Nanobody mutations against the S4 domain protein YaaA

A glycine, with no side chain to shield its backbone, sits where a loop enters a strand on YaaA, an S4 domain-containing protein from Erysipelotrichia. Flanked by a proline and an aspartate, it is part of the site studied here. All structures and outcomes below are model predictions, and none comes from an experiment.

Target sequence: MGEKIVVLREAEEYITLQVLLKISDIILTGGMAKHFLANNIVYVNGEKENRRGRKLYPGDKIQVSNTSFVIRAK

Starting nanobody (VHH): QVQLQESGGGLVQAGGSLRLSCAASGSISSNYVLTWYRQAPGKQREWVATMIPDGSANYASSVEGRFTLSRDNAKNTVYLQMNSLKPEDTAVYYCNLRRGRDPYWGQGTQVTVSS

Co-folded model of the target and the binder:
């Protein structure tokens, strides 16, 4: 499995981990993020992360299960 | 507390090369995420490149293939090698380090590429 690219909108300096999970169809609604992160290990730049509000900036790499995401700016 | 100082900027002709340095004071570890941004006069700050702790780097499409990040952990210094410079690379370049929520910024170094 390769890396998926997530491109921020022009006005966005970052997105949160909750938003990443939602737009990637890993969770159906933002409200599911807390439960998902409590039951699944997620890495941001190699560190375990369980906060749905974690800010993700351009160049950050996120590992969810067998899928990696890289954040890029427009 | 970390303080950053960029250096290595200057005037260079198109097609030339420069190497920027970002030297950190204080104790830092390899756990920091290192980012370069740039800002040209009258424009918004633009992401250039990021190196995450495992040493992998990602680049903006405008610089990919021409710019290379590297790190010297013994010197607490990160480098941006800029090759094949173009006039549109003219900007003040800022180094940014992040661990958790608190970013540290340098004051910037001017790069000017003449045609």
């Amino acid at each position: 499995m390769g890396e998926k690219i997530v491109v921020l909108r022009e006005a966005e300096e970052y997105i949160t981990l909750q938003v990443l999970l939602k737009i990637s169809d890993i969770i159906l609604t933002g409200g599911m993020a807390k439960h998902f992160l409590a039951n699944n290990i997620v890495y941001v730049n190699g560190e375990k992360e369980n906060r749905r509000g974690r800010k993700l900036y351009p160049g950050d790499k996120i590992q969810v299960s067998n899928t990696s995401f890289v954040i890029r700016a427009k | 507390q970390v303080q950053l100082q960029e250096s290595g900027g200057g005037l260079v002709q198109a097609g030339g090369s420069l190497r920027l340095s970002c030297a950190a004071s204080g104790s830092i570890s390899s756990n920091y995420v290192l980012t370069w941004y740039r800002q040209a006069p009258g424009k918004q700050r633009e992401w250039v490149a990021t190196m995450i702790p495992d040493g992998s780097a990602n680049y903006a499409s405008s610089v990919e293939g021409r710019f290379t990040l590297s790190r010297d952990n013994a010197k607490n210094t990160v480098y941006l090698q800029m090759n094949s410079l173009k006039p549109e690379d003219t900007a003040v370049y800022y180094c940014n380090l992040r661990r958790g929520r608190d970013p540290y910024w340098g004051q910037g170094t001017q790069v000017t590429v003449s045609s």

Numbering runs sequentially along each chain, not by an antibody scheme. Mutations are always in the binder, and each variant is compared with the working design, the best so far.

The binding call for T50K with Y59L, both in CDR2, is a large predicted loss. T50 hydrogen-bonds to the backbone of target P58 and rests on target G59, while binder Y59 only grazes target R72. The variant has no reliable pose. A long, charged lysine may not fit so near the target backbone, though the two mutations are not separated.

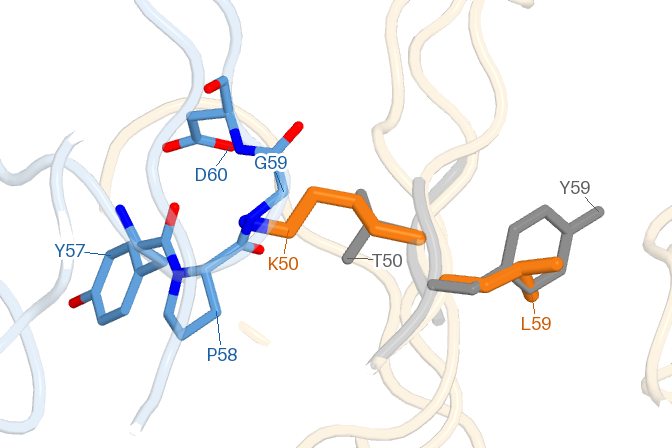
T50K and Y59L overlaid on the earlier pose near target Y57, P58, G59 and D60, with old side chains gray, new ones orange and target residues blue. Dashes in these pictures mark polar contacts in a single prediction; a bond that most other predictions lack is treated as absent in the text.

Our calculations indicate that P53K with N58G, also in CDR2, strongly disfavors complex formation. P53 lies against target N45, and N58 brushes target G59, V70 and R72. No dependable complex emerges. Removing a proline and adding a glycine could both loosen the loop.

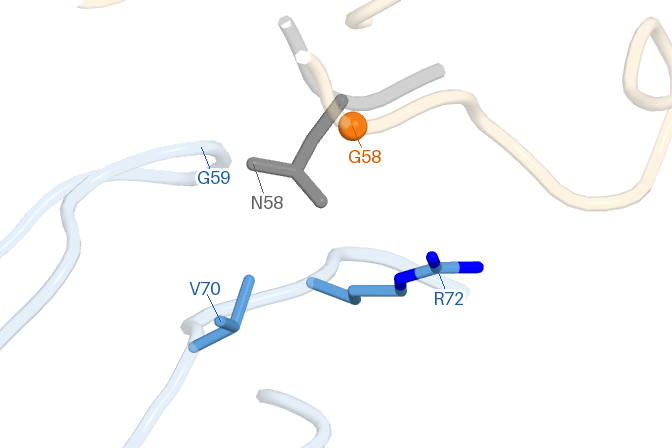
N58G with target G59, V70 and R72.

Computed for N58I with R98L: much weaker binding. R98, in CDR3, lies against target Y57 and forms a salt bridge with target D60. Leucine cannot supply that charge, which plausibly explains the uncertain placement of the binder, although N58I may contribute.

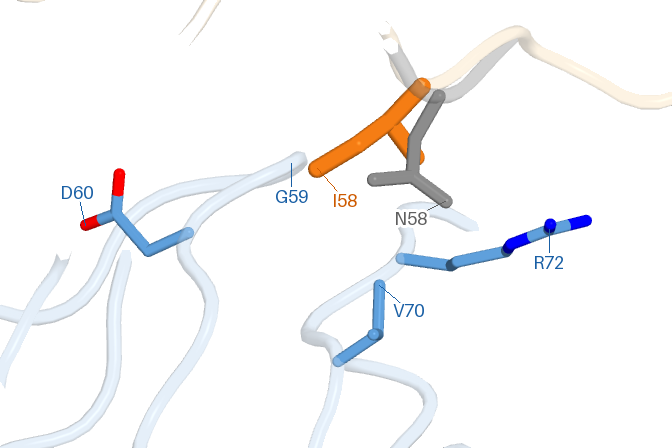
N58I overlaid on the earlier pose near target G59, D60, V70 and R72.

With T50V and R98N installed, the nanobody is predicted to be a far inferior binder. Valine keeps threonine's shape but lacks a hydroxyl to offer the backbone of target P58, and asparagine is too short and neutral to replace the bridge to target D60. Either change could account for the lack of a settled pose.

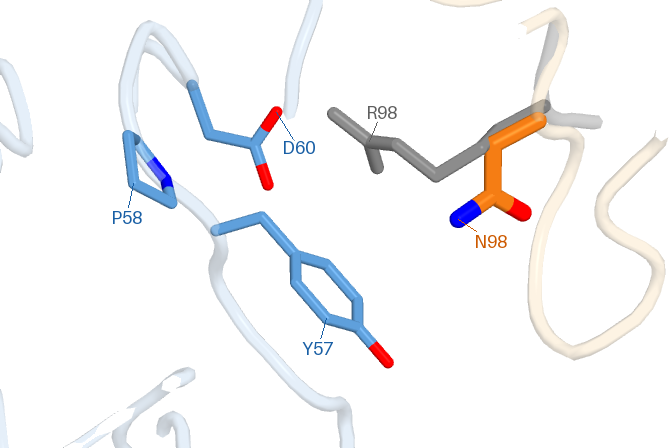
R98N overlaid on the earlier pose near target Y57, P58 and D60.

The binding call for I52R with G100K is a large predicted loss. I52, in CDR2, nestles against target N45 and K61, whereas G100, in CDR3, makes no lasting contact. The new contacts cannot be read with confidence, but arginine would put positive charge beside K61, and both mutations add it against an already basic site.

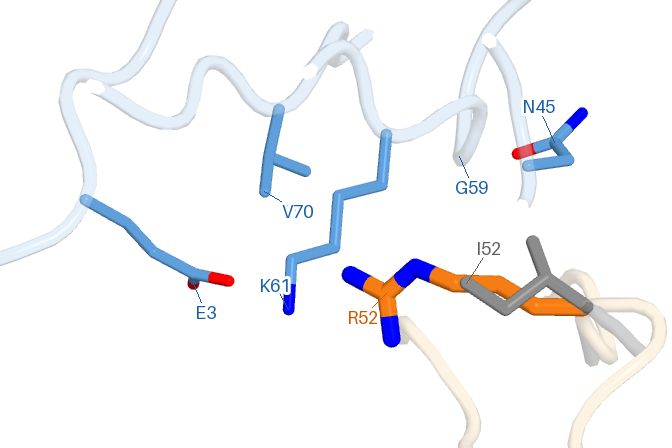
I52R overlaid on the earlier pose near target N45, G59, K61 and V70.

Our calculations indicate that Y59F with R101Y favors complex formation. In CDR3, R101 sits close to the like charge of target R51, while Y101 packs against target R51 and R54. A neutral ring suits arginine neighbors, since it can lie along them without repulsion. Binder position 59 also goes from grazing target R72 to forming a backbone hydrogen bond with it. Neither mutation is tested alone, and both enter the working design.

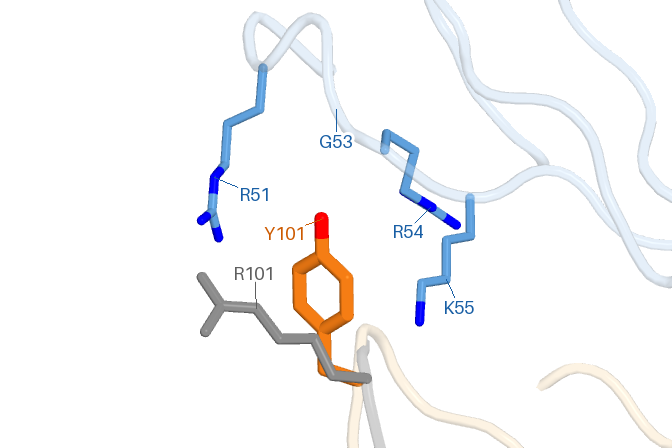
R101Y with target R51, G53, R54 and K55.

Computed for T50H with I52R: much weaker binding. Histidine puts a bulky ring where threonine meets target P58 and G59, and arginine again replaces the isoleucine next to target K61. With no credible pose, crowding and repulsion both remain possible causes.

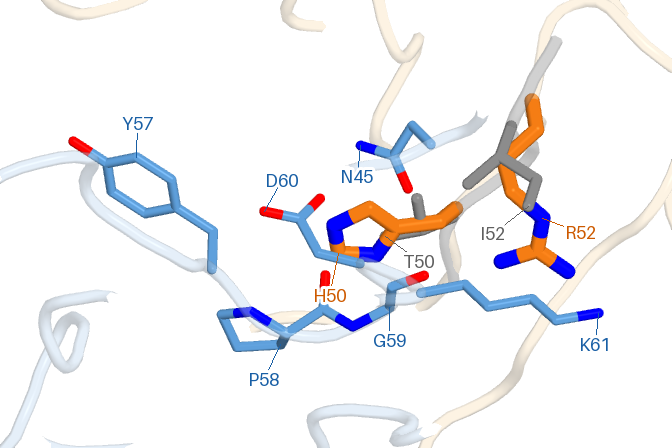
I52R and T50H overlaid on the earlier pose near target N45, P58, G59 and K61.

With P53G and D54A installed in CDR2, the nanobody is predicted to be an inferior binder. The light touches of P53 on target N45 and D54 on target K61 disappear. Binder N58 leaves target V70 and hydrogen-bonds to the backbone of target G59, which framework residue W47 now also contacts. These gains apparently do not make up for a more flexible loop or the missing acid near K61.

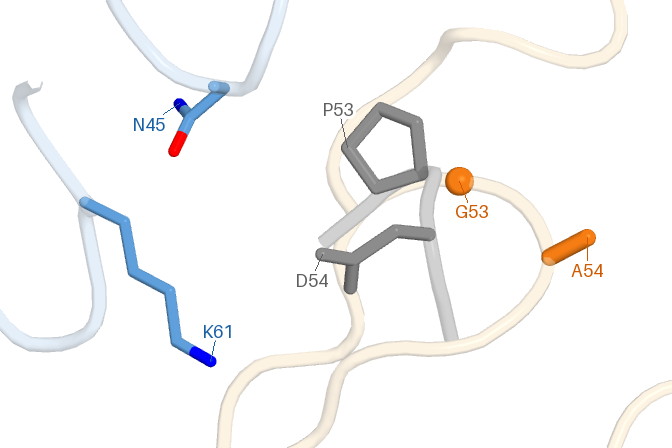
P53G and D54A with target N45 and K61.

The binding call for D54S with S56D is essentially no predicted change. S54 gives up the faint contact with target K61, while position 56, previously uninvolved, forms a salt bridge with that lysine. Moving the acid along CDR2 may be an even trade, as exposed salt bridges often add little. The working design is unchanged.

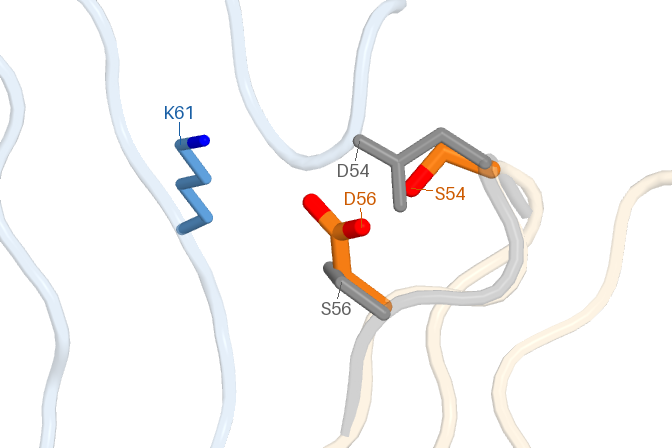
S56D and D54S with target K61.

Our calculations indicate that R99Q, in CDR3, favors complex formation. Neither arginine nor glutamine makes steady contact with the target, though binder W47 gains contact with target G59. The contacts offer little explanation, but less positive charge may ease the approach to a basic surface. R99Q is carried forward.

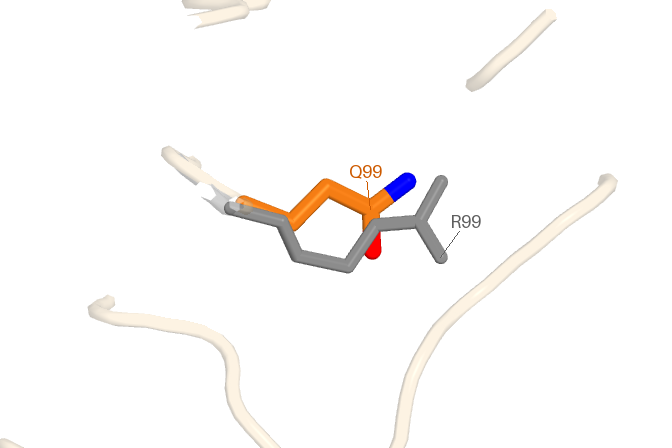
R99Q, with no target residue close enough to draw.

Computed for A57L in CDR2 with P103S in CDR3: tighter binding. Neither position contacts the target consistently, before or after. Binder Y101 now packs against target E49 but loses a hydrogen bond to target R51, binder R98 is no longer near the like charge of target R54, and binder W47 slips off target G59. The benefit may come indirectly from loop positioning, and cannot be assigned to one mutation. Both join the working design.

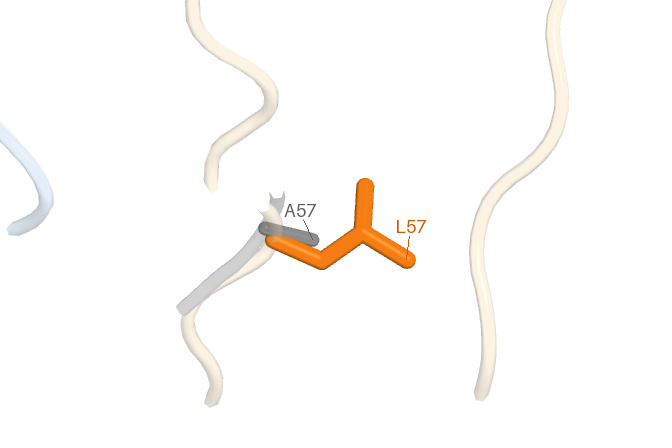
A57L, with no target residue close enough to draw.

With I52N installed, the nanobody is predicted to be a far inferior binder. Asparagine stays against target K61 and hydrogen-bonds to the backbone of target G59, but loses isoleucine's contact with target N45. Binder P53 settles on N45, and binder N31 hydrogen-bonds to target E47. The new bonds seem a poor substitute for nonpolar packing, perhaps because polar groups must shed water to form them.

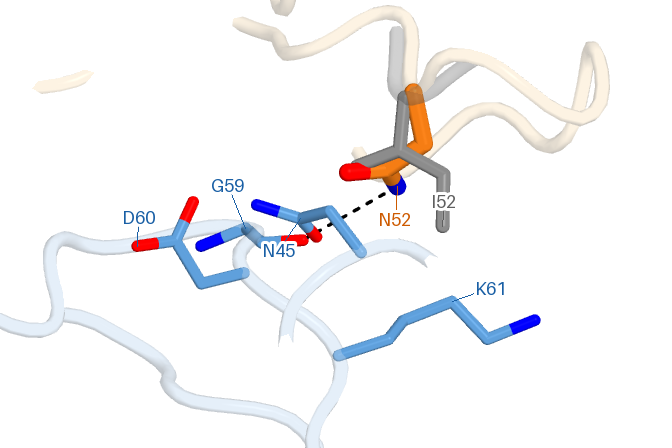
I52N with target N45, G59, D60 and K61.

The binding call for I52D is a large predicted loss. Aspartate might be expected to pair with target K61, yet no trustworthy pose results. Taken with the asparagine and arginine variants, this suggests that position 52 needs a hydrophobic side chain against target N45 and the hydrocarbon stem of K61.

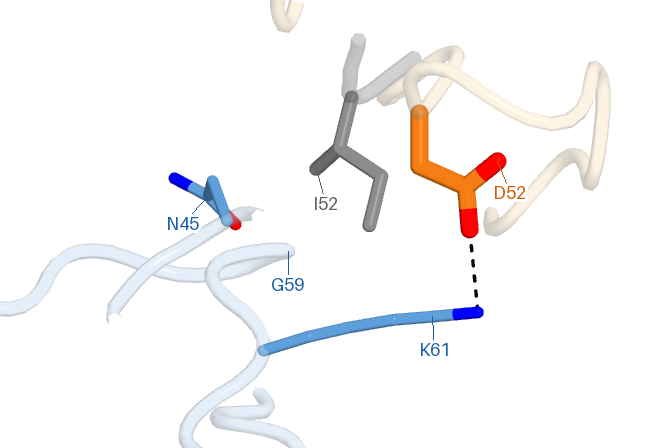
I52D with target N45, G59 and K61.

Our calculations indicate that R98Y strongly disfavors complex formation. Tyrosine could in principle stack on target Y57, but it cannot form a salt bridge with target D60, and the binder has no well-defined placement. The exchange that was part of a gain at position 101 goes badly here, probably because this arginine has an acidic partner.

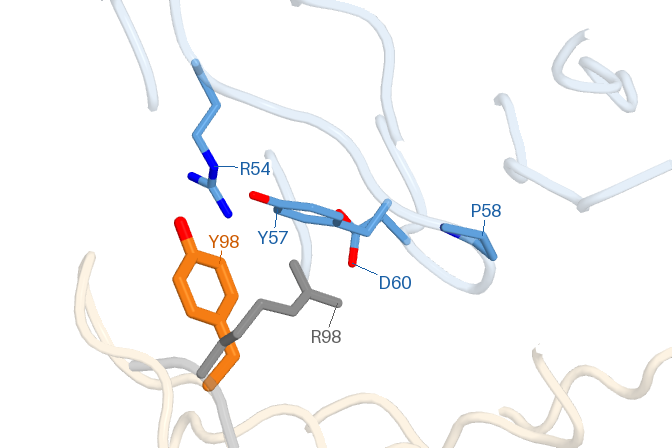
R98Y with target R54, Y57, P58 and D60.

Computed for F59L: practically unaltered binding. Leucine keeps the backbone hydrogen bond to target R72, which evidently needs no aromatic ring. Binder W47 and N58 pick up contacts with target G59, including a hydrogen bond from N58, without clear benefit. This tolerance hints that T50K was the main problem in the first variant, though the background differs. The working design keeps F59.

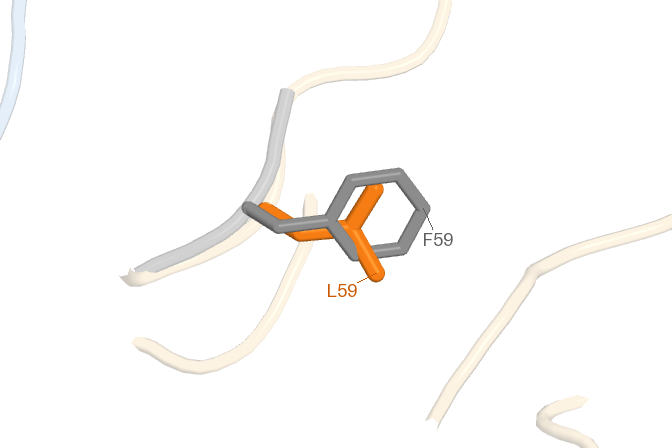
F59L, with no target residue close enough to draw.

With N58D and R98Y installed, the nanobody is predicted to be a far inferior binder. Aspartate replaces an asparagine that skims target G59 and V70, tyrosine again removes the bridge to target D60, and the pose is unresolved. R98Y alone gives a similar loss, so little can be concluded about N58D.

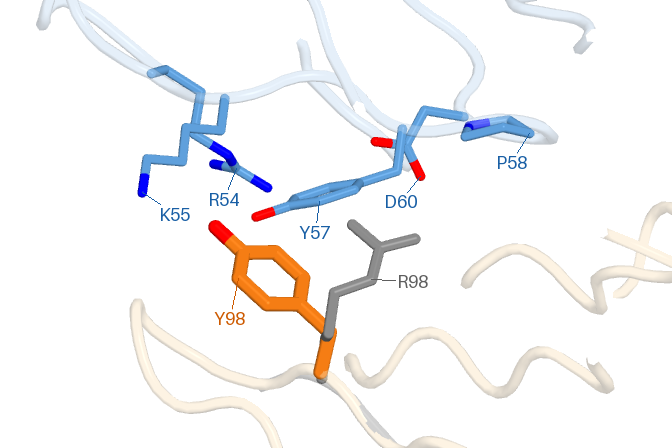
R98Y overlaid on the earlier pose near target R54, Y57, P58 and D60.

The best design overall carries A57L, Y59F, R99Q, R101Y and P103S. It is predicted to bind far better than the starting nanobody, with a confidently modelled interface.

Final sequence: QVQLQESGGGLVQAGGSLRLSCAASGSISSNYVLTWYRQAPGKQREWVATMIPDGSLNFASSVEGRFTLSRDNAKNTVYLQMNSLKPEDTAVYYCNLRQGYDSYWGQGTQVTVSS

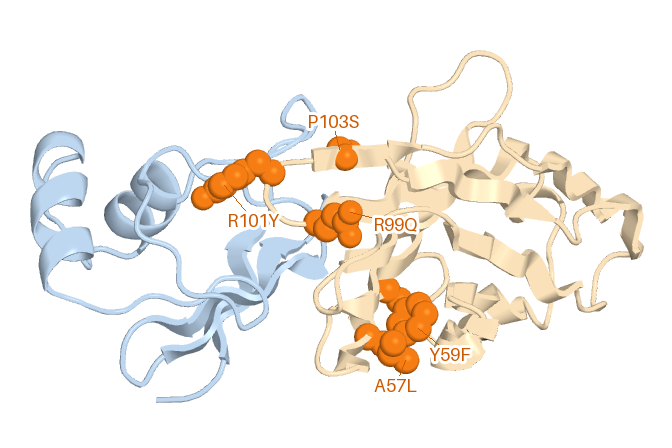
The final complex, with the target pale blue, the binder pale orange and side chains that differ from the start as orange spheres.

Against this target, the predictions favor a binder that keeps hydrophobic I52 against target N45 and K61, and positively charged R98 against target Y57 and D60. Single mutations support both. They also favor the small, hydroxyl-bearing T50 at target P58 and G59, although it is only changed in pairs. A neutral aromatic at binder position 101 suits target E49, R51 and R54, while position 59 bonds to target R72 through its backbone and accepts phenylalanine or leucine.

The rest of the modelled interface is never mutated: binder N31 on target E47, binder V33 on target N45, binder W47 on target P58, R72 and A73, and the salt bridge from binder E64 to target R72. The predictions argue against polar or charged residues at binder position 52, removing the charge at 98, enlarging 50, replacing P53, and leaving unpaired positive charge in CDR3. An extra hydrogen bond or salt bridge is not in itself a sign of better predicted binding.